# Fitting a minibinder to a hydrophobic surface edged with arginine

How do you cover a greasy surface that also carries positive charge? This site offers aliphatic side chains on helices and strands, glycines that leave the backbone exposed, and several arginines. A binder has to bury the nonpolar parts while leaving polar groups either a partner or access to water.

Our target is a DUF4188 domain-containing protein from Actinomycetota: MAKTIHTGRLTTASDAESVVFLLGMRINRLWAVPEVARVGIAMGRMIAELLRHGNLGLLSARTFVSGRDVMVVQYWRSAEELQEYARADGRHHLPAWRDFNHTMRAAAHIGIWHETYRVAPGMYEAIYVNMPSFGLAAATGGPEPIGAGRHSAAARLSGVEDRPVMEPS

We start from this 82-residue minibinder: MKFFDLFSFLGLDENQQKKMEKIVEEVIKELGIENVLKKESVVGLGFGFKLLLNANGIDFDDLTEKDKKKLFKQFIKAALNQ

The predicted pose of the binder on its target:
């Protein structure tokens, strides 16, 4: 089934703090079957844990694959909840890091990385045109129509309104 | 936890989820390993298989059902026998 497309120009419903977590992998050696299998199993366990425990602070996630690279974009409610998830004993994310460090370090067949961005309220903007629920909007209960004076990226980031050619009521 | 939920999290559309699930279920049954691996591990192996194909320039969707099954079986056997 196709996802529902929300027509028109839309933005996010929230101005709250947002945490963007990028988690990625690169296959450095073609046909690295044991290493890719181990990472795949670790990812499956991580995803199953996150789906089973929907109250951990993960708001949404989406996986992108391009050639040798995979990246999972995650939106978290807070950095503290992400940190707590990453530190807690028994988390599949933590065991996957330990397996990687122990078994794959010397061969360098698989690379992994992550980046964490903590974004203060009002320090981000988004636009969606003819998109299904996606990205930050999916994480924050949008998308919603763009408010008056907010049609440009500059207005959404700066808080200085665009002044459309319209009479106020 | 259903395979659909886990594959959906990995960004596959519904048709791709059904195709991947069919291949995964048939292969794990044929190899007799459905009681050895948890569902999330099997889903992860399917995703890893797709990633390895993509890294080598092979599109999973371009393979026949027969070839998908043959190659995934080889992938699983290599992963388990390493």
């Amino acid at each position: 089934m196709a996802k529902t497309i929300h027509t028109g120009r839309l933005t996010t419903a929230s101005d709250a703090e947002s945490v963007v977590f990028l988690l990625g992998m690169r296959i450095n050696r073609l046909w690295a079957v044991p290493e890719v299998a181990r990472v795949g199993i670790a990812m499956g366990r991580m995803i199953a844990e996150l789906l089973r425990h929907g109250n951990l602070g993960l708001l949404s996630a989406r996986t992108f694959v391009s050639g040798r690279d995979v990246m999972v974009v995650q939106y978290w409610r807070s950095a503290e909840e992400l940190q707590e998830y990453a530190r807690a004993d028994g988390r599949h994310h933590l065991p996957a890091w330990r397996d990687f460090n122990h078994t794959m370090r010397a061969a360098a067949h698989i690379g992994i990385w992550h980046e964490t961005y903590r974004v203060a309220p009002g320090m981000y903007e988004a636009i969606y045109v003819n998109m299904p629920s996606f990205g930050l909007a999916a994480a924050t209960g949008g998308p919603e129509p763009i408010g008056a004076g907010r049609h440009s990226a500059a207005a959404r980031l700066s808080g200085v309104e665009d002044r459309p050619v319209m009479e106020p009521s | 936890m259903k395979f659909f939920d886990l594959f959906s999290f990995l960004g596959l559309d519904e048709n791709q989820q059904k195709k991947m699930e069919k291949i995964v279920e048939e292969v794990i049954k044929e190899l007799g390993i459905e009681n050895v691996l948890k569902k999330e591990s099997v889903v992860g192996l399917g995703f890893g298989f797709k990633l390895l194909l993509n890294a080598n320039g092979i599109d999973f969707d371009d393979l026949t059902e027969k070839d998908k099954k043959k190659l995934f079986k080889q992938f699983i056997k290599a992963a388990l026998n390493q």

Every structure here is modelled, and every binding outcome is a prediction from that model, not a measurement. We compare each variant with the parent, the best design up to that point.

## F4S + N56R

Predicted binding with F4S + N56R improves, and this variant becomes the parent. Binder Asn56 touches target Leu30 and hydrogen-bonds to Trp31. Arginine gives up Trp31 and bonds to the Leu30 backbone instead, while binder Leu52 also leaves that tryptophan. Binder position 4 makes no lasting contact either way, so the backbone bond is a plausible cause, though we cannot separate the substitutions.

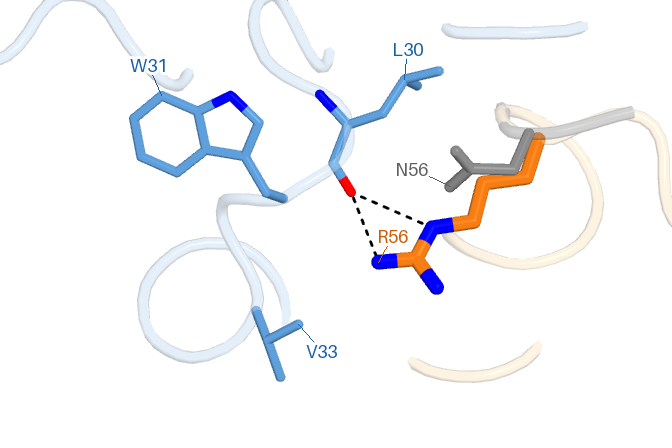
N56R beside target Leu30, Trp31 and Val33, with the old side chain gray, the new one orange and target residues blue. Here and below, any dashes link polar atoms that lie close in one sampled model; only those that persist from model to model count as bonds in the text.

## L10K + F47Y

Relative to the parent, L10K + F47Y makes the predicted interaction much weaker, so we keep the parent. There, binder Leu10 rests on target Ile47, and binder Phe47 sits among target Met43, Thr63, Val65 and Val70. The variant cannot be placed reliably. Burying a charge or a hydroxyl in these largely nonpolar surroundings may be costly.

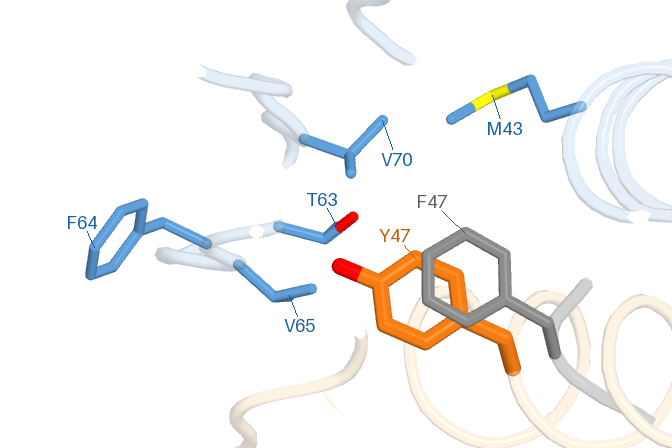
F47Y with target Met43, Thr63, Phe64, Val65 and Val70.

## E14L + E40Y

The computed consequence of E14L + E40Y is greatly weakened binding, and the parent stays. Its Glu14 touches target Met1, while its Glu40 lies along target Gly44, Arg45 and Ala48 and forms a salt bridge with Arg52. Tyrosine cannot supply that charge, but without a trustworthy pose we cannot tell whether this is the cause.

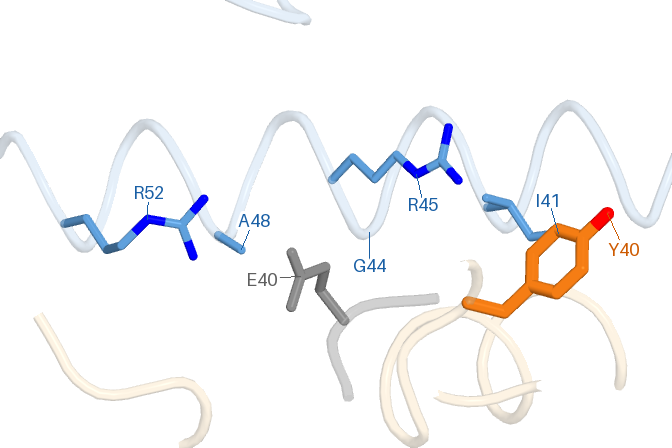
E40Y near target Gly44, Arg45, Ala48 and Arg52, with the variant overlaid on the parent's pose.

## F9V + K68A

Modelled binding with F9V + K68A improves, and we carry both forward. In the binder's first helix, Val9 keeps the phenylalanine's contacts with target Ile47, Leu51 and Ala61, loses Leu58, and adds backbone hydrogen bonding to Thr63. Perhaps the smaller side chain lets the main chain approach the target strand. Binder position 68 has no consistent contact, although alanine could help by favoring its helix.

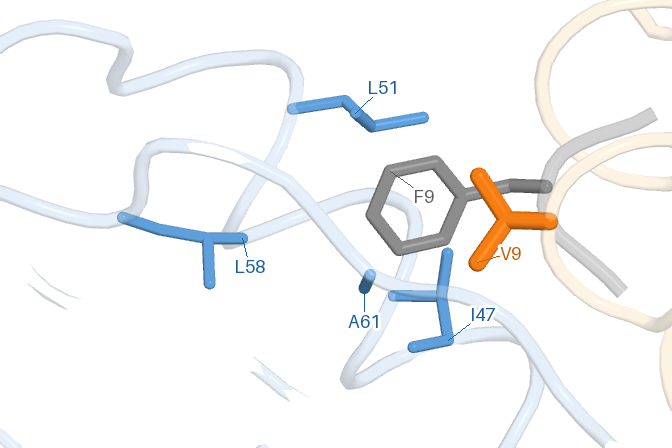
F9V with target Ile47, Leu51, Leu58 and Ala61.

## S41E + L51A

S41E + L51A makes the predicted interaction stronger, giving us a new parent. In the binder's third helix, Ser41 only grazes target Ile41 and Arg45; glutamate lies against both and forms a salt bridge with the arginine. Meanwhile, shortening binder Leu51 gives up its packing against target Val65 and Val70. The charge pair may outweigh that loss, or alanine may itself ease the fit.

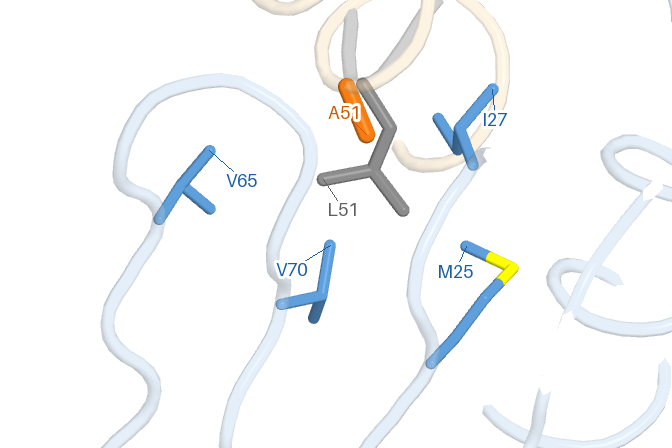
L51A with target Met25, Ile27, Val65 and Val70.

## L6M + L52E

The expected result of L6M + L52E is weakened binding, so neither is kept. Binder Met6 retains leucine's contacts with target Ile47 and Ala48 and adds Gly44. But where binder Leu52 nestles against target Ile27 and Val36, glutamate hardly engages, and binder Arg56 loses target Leu30. A carboxylate probably suits this nonpolar patch poorly.

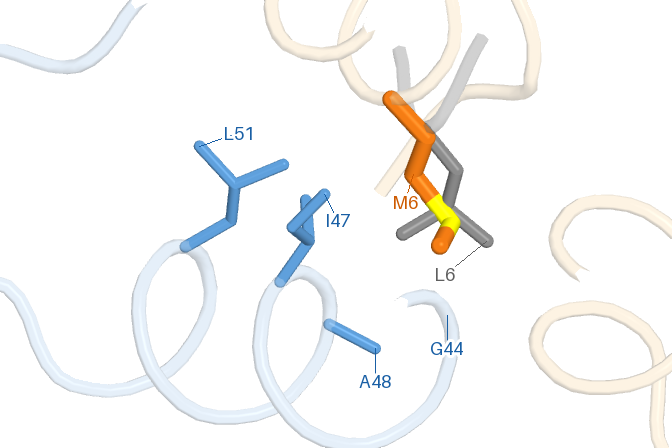
L6M with target Gly44, Ile47, Ala48 and Leu51.

## E41R + G44A

Predicted binding with E41R + G44A worsens sharply, and the parent stands. At binder position 41, the salt bridge to target Arg45 gives way to neighboring positive charges. Binder Gly44 only skims the target helix; alanine there meets target Ile41, while binder Glu40 loses target Gly44 and Arg45. Repulsion and crowding could both contribute.

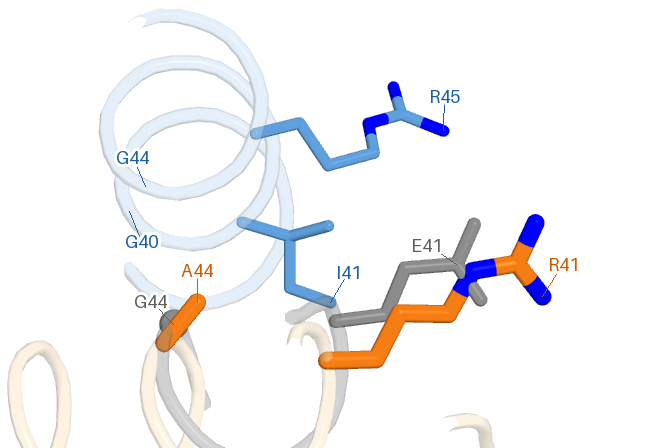
E41R + G44A with target Gly40, Ile41, Gly44 and Arg45.

## E40M + R56P

Compared with the parent, E40M + R56P makes the computed interaction far weaker, and we set it aside. No dependable pose emerges. Methionine cannot reproduce binder Glu40's salt bridge to target Arg52, and proline cannot donate binder Arg56's hydrogen bond to target Leu30. Proline may also distort the third helix.

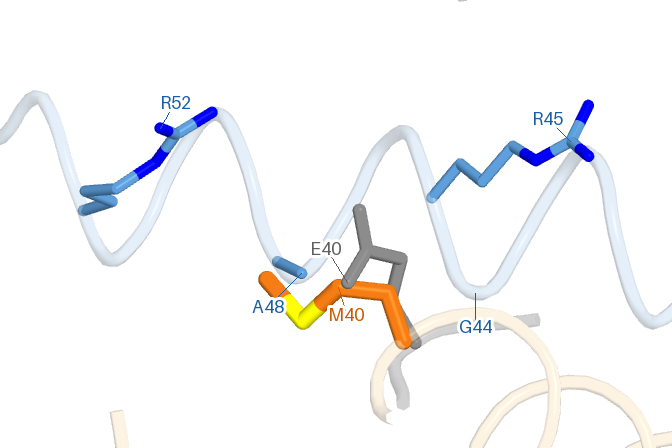
E40M with target Gly44, Arg45, Ala48 and Arg52.

## L6S + G11Q

For L6S + G11Q, the prediction is weakened binding, so the parent remains. Binder Gly11, in a loop, scarcely reaches target Thr63; glutamine contacts Thr63 and Phe64 and hydrogen-bonds to the Val65 backbone. However, binder Ser6 loses leucine's hold on target Ile47 and Ala48, and binder Met1 leaves target Leu51 and Arg52. The new contacts apparently do not repay the lost packing.

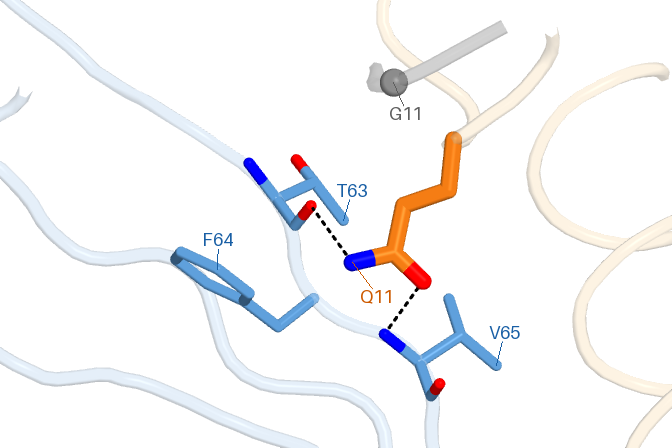
G11Q with target Thr63, Phe64 and Val65.

## G44L + L52W

Modelled binding with G44L + L52W worsens greatly, and we drop both. Binder Leu44 presses on target Gly44 and Arg45, which binder Glu40 no longer contacts. Binder Trp52 trades leucine's partners, target Ile27 and Val36, for Val33 and a hydrogen bond to the Leu30 backbone. Extra bulk at either position may shift the helix out of its seat.

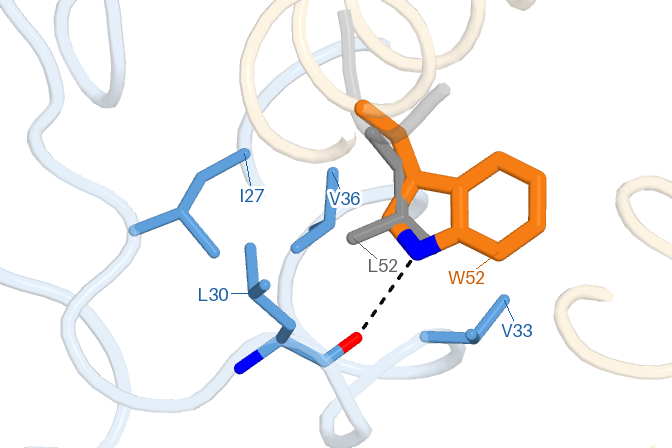
L52W with target Ile27, Leu30, Val33 and Val36.

## M1W + L45S

M1W + L45S leaves the predicted interaction about as strong as before, so the parent is unchanged. Binder Trp1 covers the same target residues as methionine: Ala48, Leu51 and Arg52. Binder Ser45 exchanges leucine's packing against target Ala37 and Ile41 for a hydrogen bond to the Ala37 backbone. Binder Leu37 picks up target Ile41, so gains and losses may cancel.

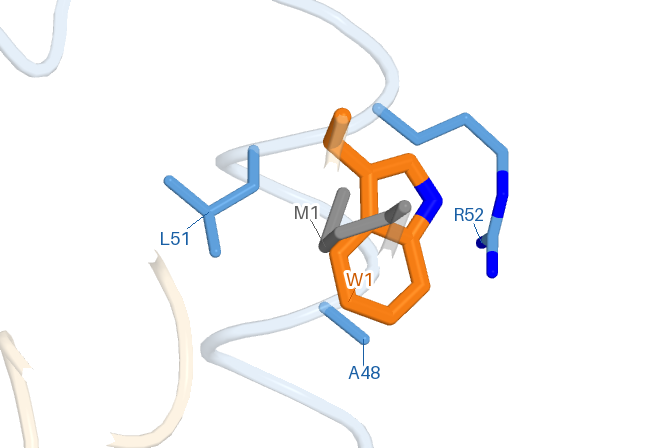
M1W with target Ala48, Leu51 and Arg52, the parent overlaid on the variant's pose.

## A55L + Q82N

The computed consequence of A55L + Q82N is roughly preserved binding, and we stay with the parent. Binder Leu55 keeps alanine's contacts with target Ile27 and Arg68 and adds Leu30 and Gly67. At the binder's tail, Asn82 only brushes target Pro34, where glutamine rests. Other packing slips, including binder Phe47 against target Met43, which may offset the gain.

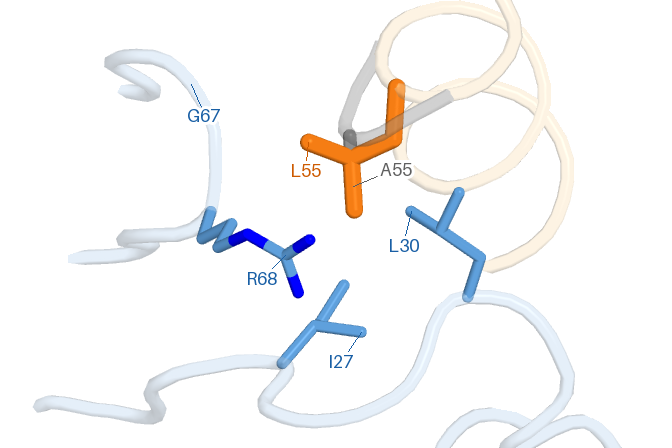
A55L with target Ile27, Leu30, Gly67 and Arg68.

## G11E + R56L

Binding with G11E + R56L is predicted to worsen, and neither goes forward. Binder Glu11 reaches target Arg62, unlike glycine, but forms no salt bridge. Binder Leu56 still touches target Leu30, yet its side chain cannot make arginine's hydrogen bond. That loss may matter, as may the lost packing of binder Phe47, Leu52 and Ala55.

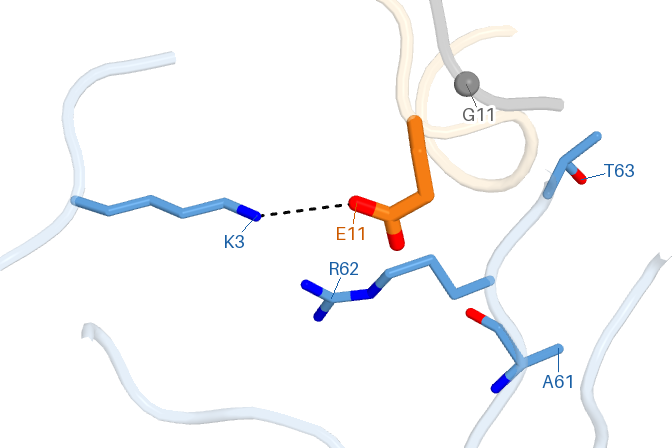
G11E with target Lys3, Ala61, Arg62 and Thr63.

## L10Y + E41K

Relative to the parent, L10Y + E41K makes the modelled interaction much weaker, so we discard it. Binder Tyr10 swaps leucine's contact with target Ile47 for a hydrogen bond to the backbone of target Gly44. Binder Lys41 still lies against target Ile41 and Arg45, but replaces the salt bridge with a like charge. Lost burial and repulsion are both plausible causes.

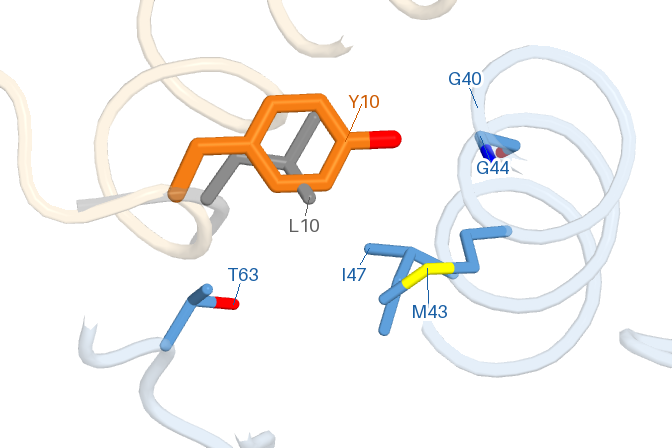
L10Y with target Gly40, Met43, Gly44, Ile47 and Thr63.

## E41S + G44A

The expected result of E41S + G44A is greatly weakened binding, and the parent stays. Binder Ser41 offers target Arg45 a hydrogen bond in place of the salt bridge. Binder Ala44 meets target Ile41 and Gly44, which glycine only skims, and binder Glu40 again loses packing. There is no added repulsion here, and earlier parents carry Ser41, so I suspect the extra methyl group contributes, though it is not tested alone.

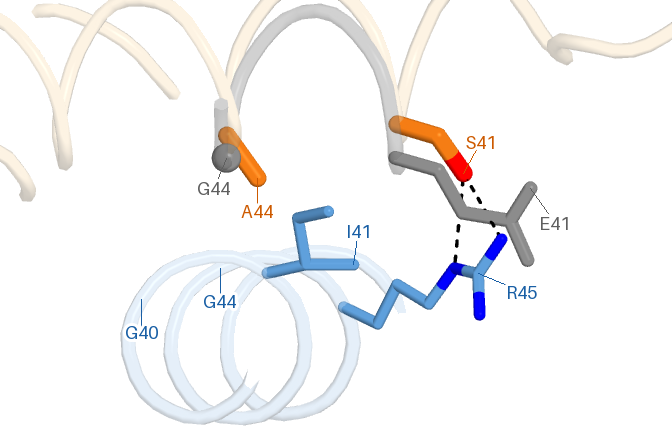
E41S + G44A with target Gly40, Ile41, Gly44 and Arg45.

## E14L + E40F

Predicted binding with E14L + E40F holds about level, and we retain the parent. Binder Leu14 loses glutamate's hydrogen bond to the backbone of target Met1. Binder Phe40 keeps contact with target Arg45 and Ala48 without the Arg52 salt bridge, so neither polar interaction appears essential. The contacts do not explain the contrast with E14L + E40Y; both the hydroxyl and the parent differ.

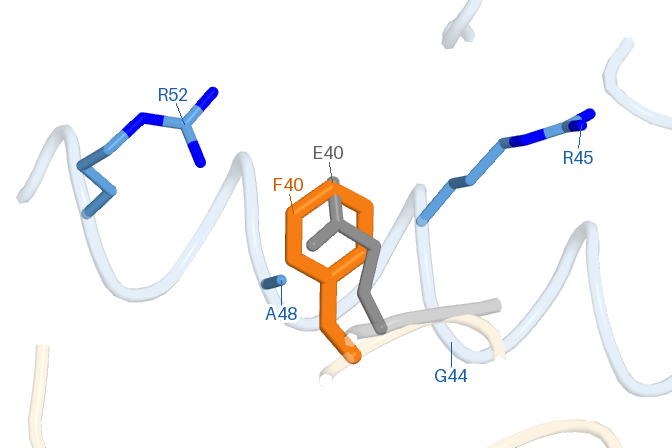
E40F with target Gly44, Arg45, Ala48 and Arg52.

## L6M + A55M

L6M + A55M makes the computed interaction weaker, and we keep neither. Both methionines retain their predecessors' contacts, with binder Met6 adding target Gly44 and binder Met55 adding target Leu30. Yet binder Leu52 leaves target Ile27, and binder Asn54 loses target Val65 and its hydrogen bond to the Gly67 backbone. The longer side chains may gain their contacts at their neighbors' expense.

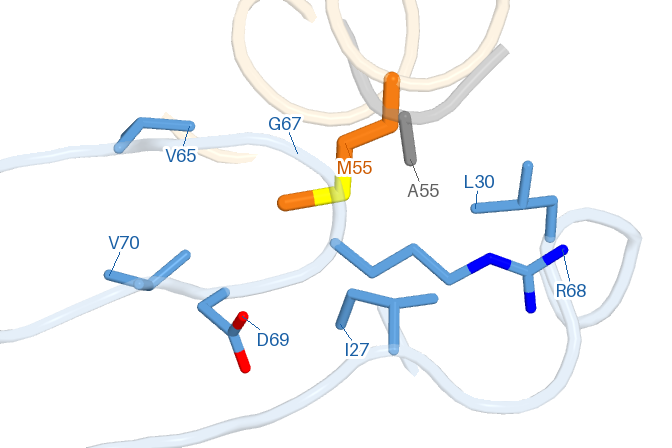
A55M with target Ile27, Leu30, Val65, Gly67 and Arg68.

## L45F + L52F

The predicted consequence of L45F + L52F is greatly weakened binding, so the parent stands. Binder Phe45 keeps leucine's partners, target Ala37 and Ile41, but binder Phe52 leaves target Ile27 and Val36 for Val33. Binder Leu10, Glu40 and Phe47 also lose packing, suggesting that one or both rings disturb the wider fit.

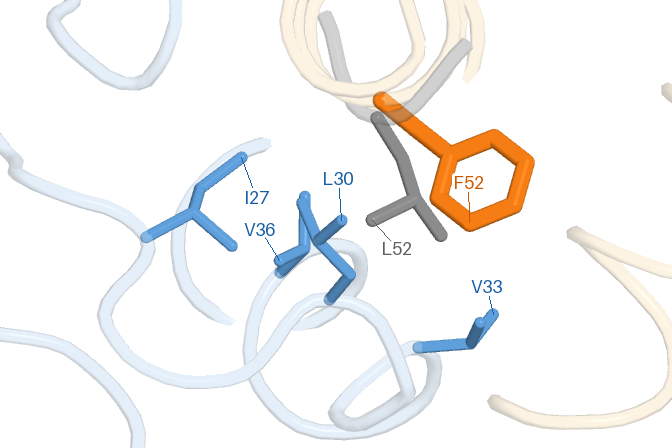
L52F with target Ile27, Leu30, Val33 and Val36.

## F4S + F9V + S41E + L51A + N56R + K68A

These substitutions together give our best design, with a confidently modelled interface and far better predicted binding than the start.

Its sequence is: MKFSDLFSVLGLDENQQKKMEKIVEEVIKELGIENVLKKEEVVGLGFGFKALLNARGIDFDDLTEKDAKKLFKQFIKAALNQ

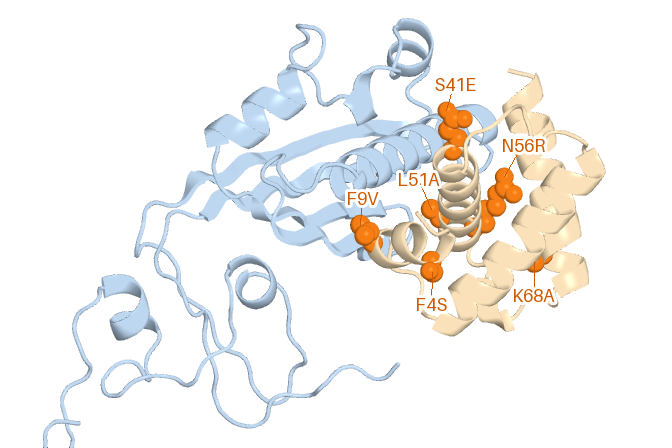
The final complex, with the target pale blue, the binder pale orange and side chains that differ from the start as orange spheres.

So what does this target want? Because substitutions come in pairs, our lessons about single positions are inferences. The predictions favor a closely fitted nonpolar face on the binder's first and third helices. Binder Leu6, Val9 and Leu10 gather around target Ile47, binder Phe47 covers target Met43, Val65 and Val70, and binder Leu52 meets target Ile27 and Val36.

Around that face, they favor glutamate at binder position 41, opposite target Arg45, and hydrogen bonds involving backbone: binder Val9 with target Thr63, and binder Arg56 with target Leu30. They also favor glycine at binder position 44, where the helices pass close together, and alanine suffices at 51. Binder positions 1, 14, 40, 45, 55 and 82 each accept a replacement with little predicted change in at least one pairing.

What should we avoid? On the binder, the predictions argue against positive charge at 41, added bulk at 44, charged or aromatic replacements for Leu52, proline or leucine at 56, methionine at 6, and polar groups at 6, 10 or 47. Above all, they favor side chains that fit their own spot while leaving their neighbors' contacts in place.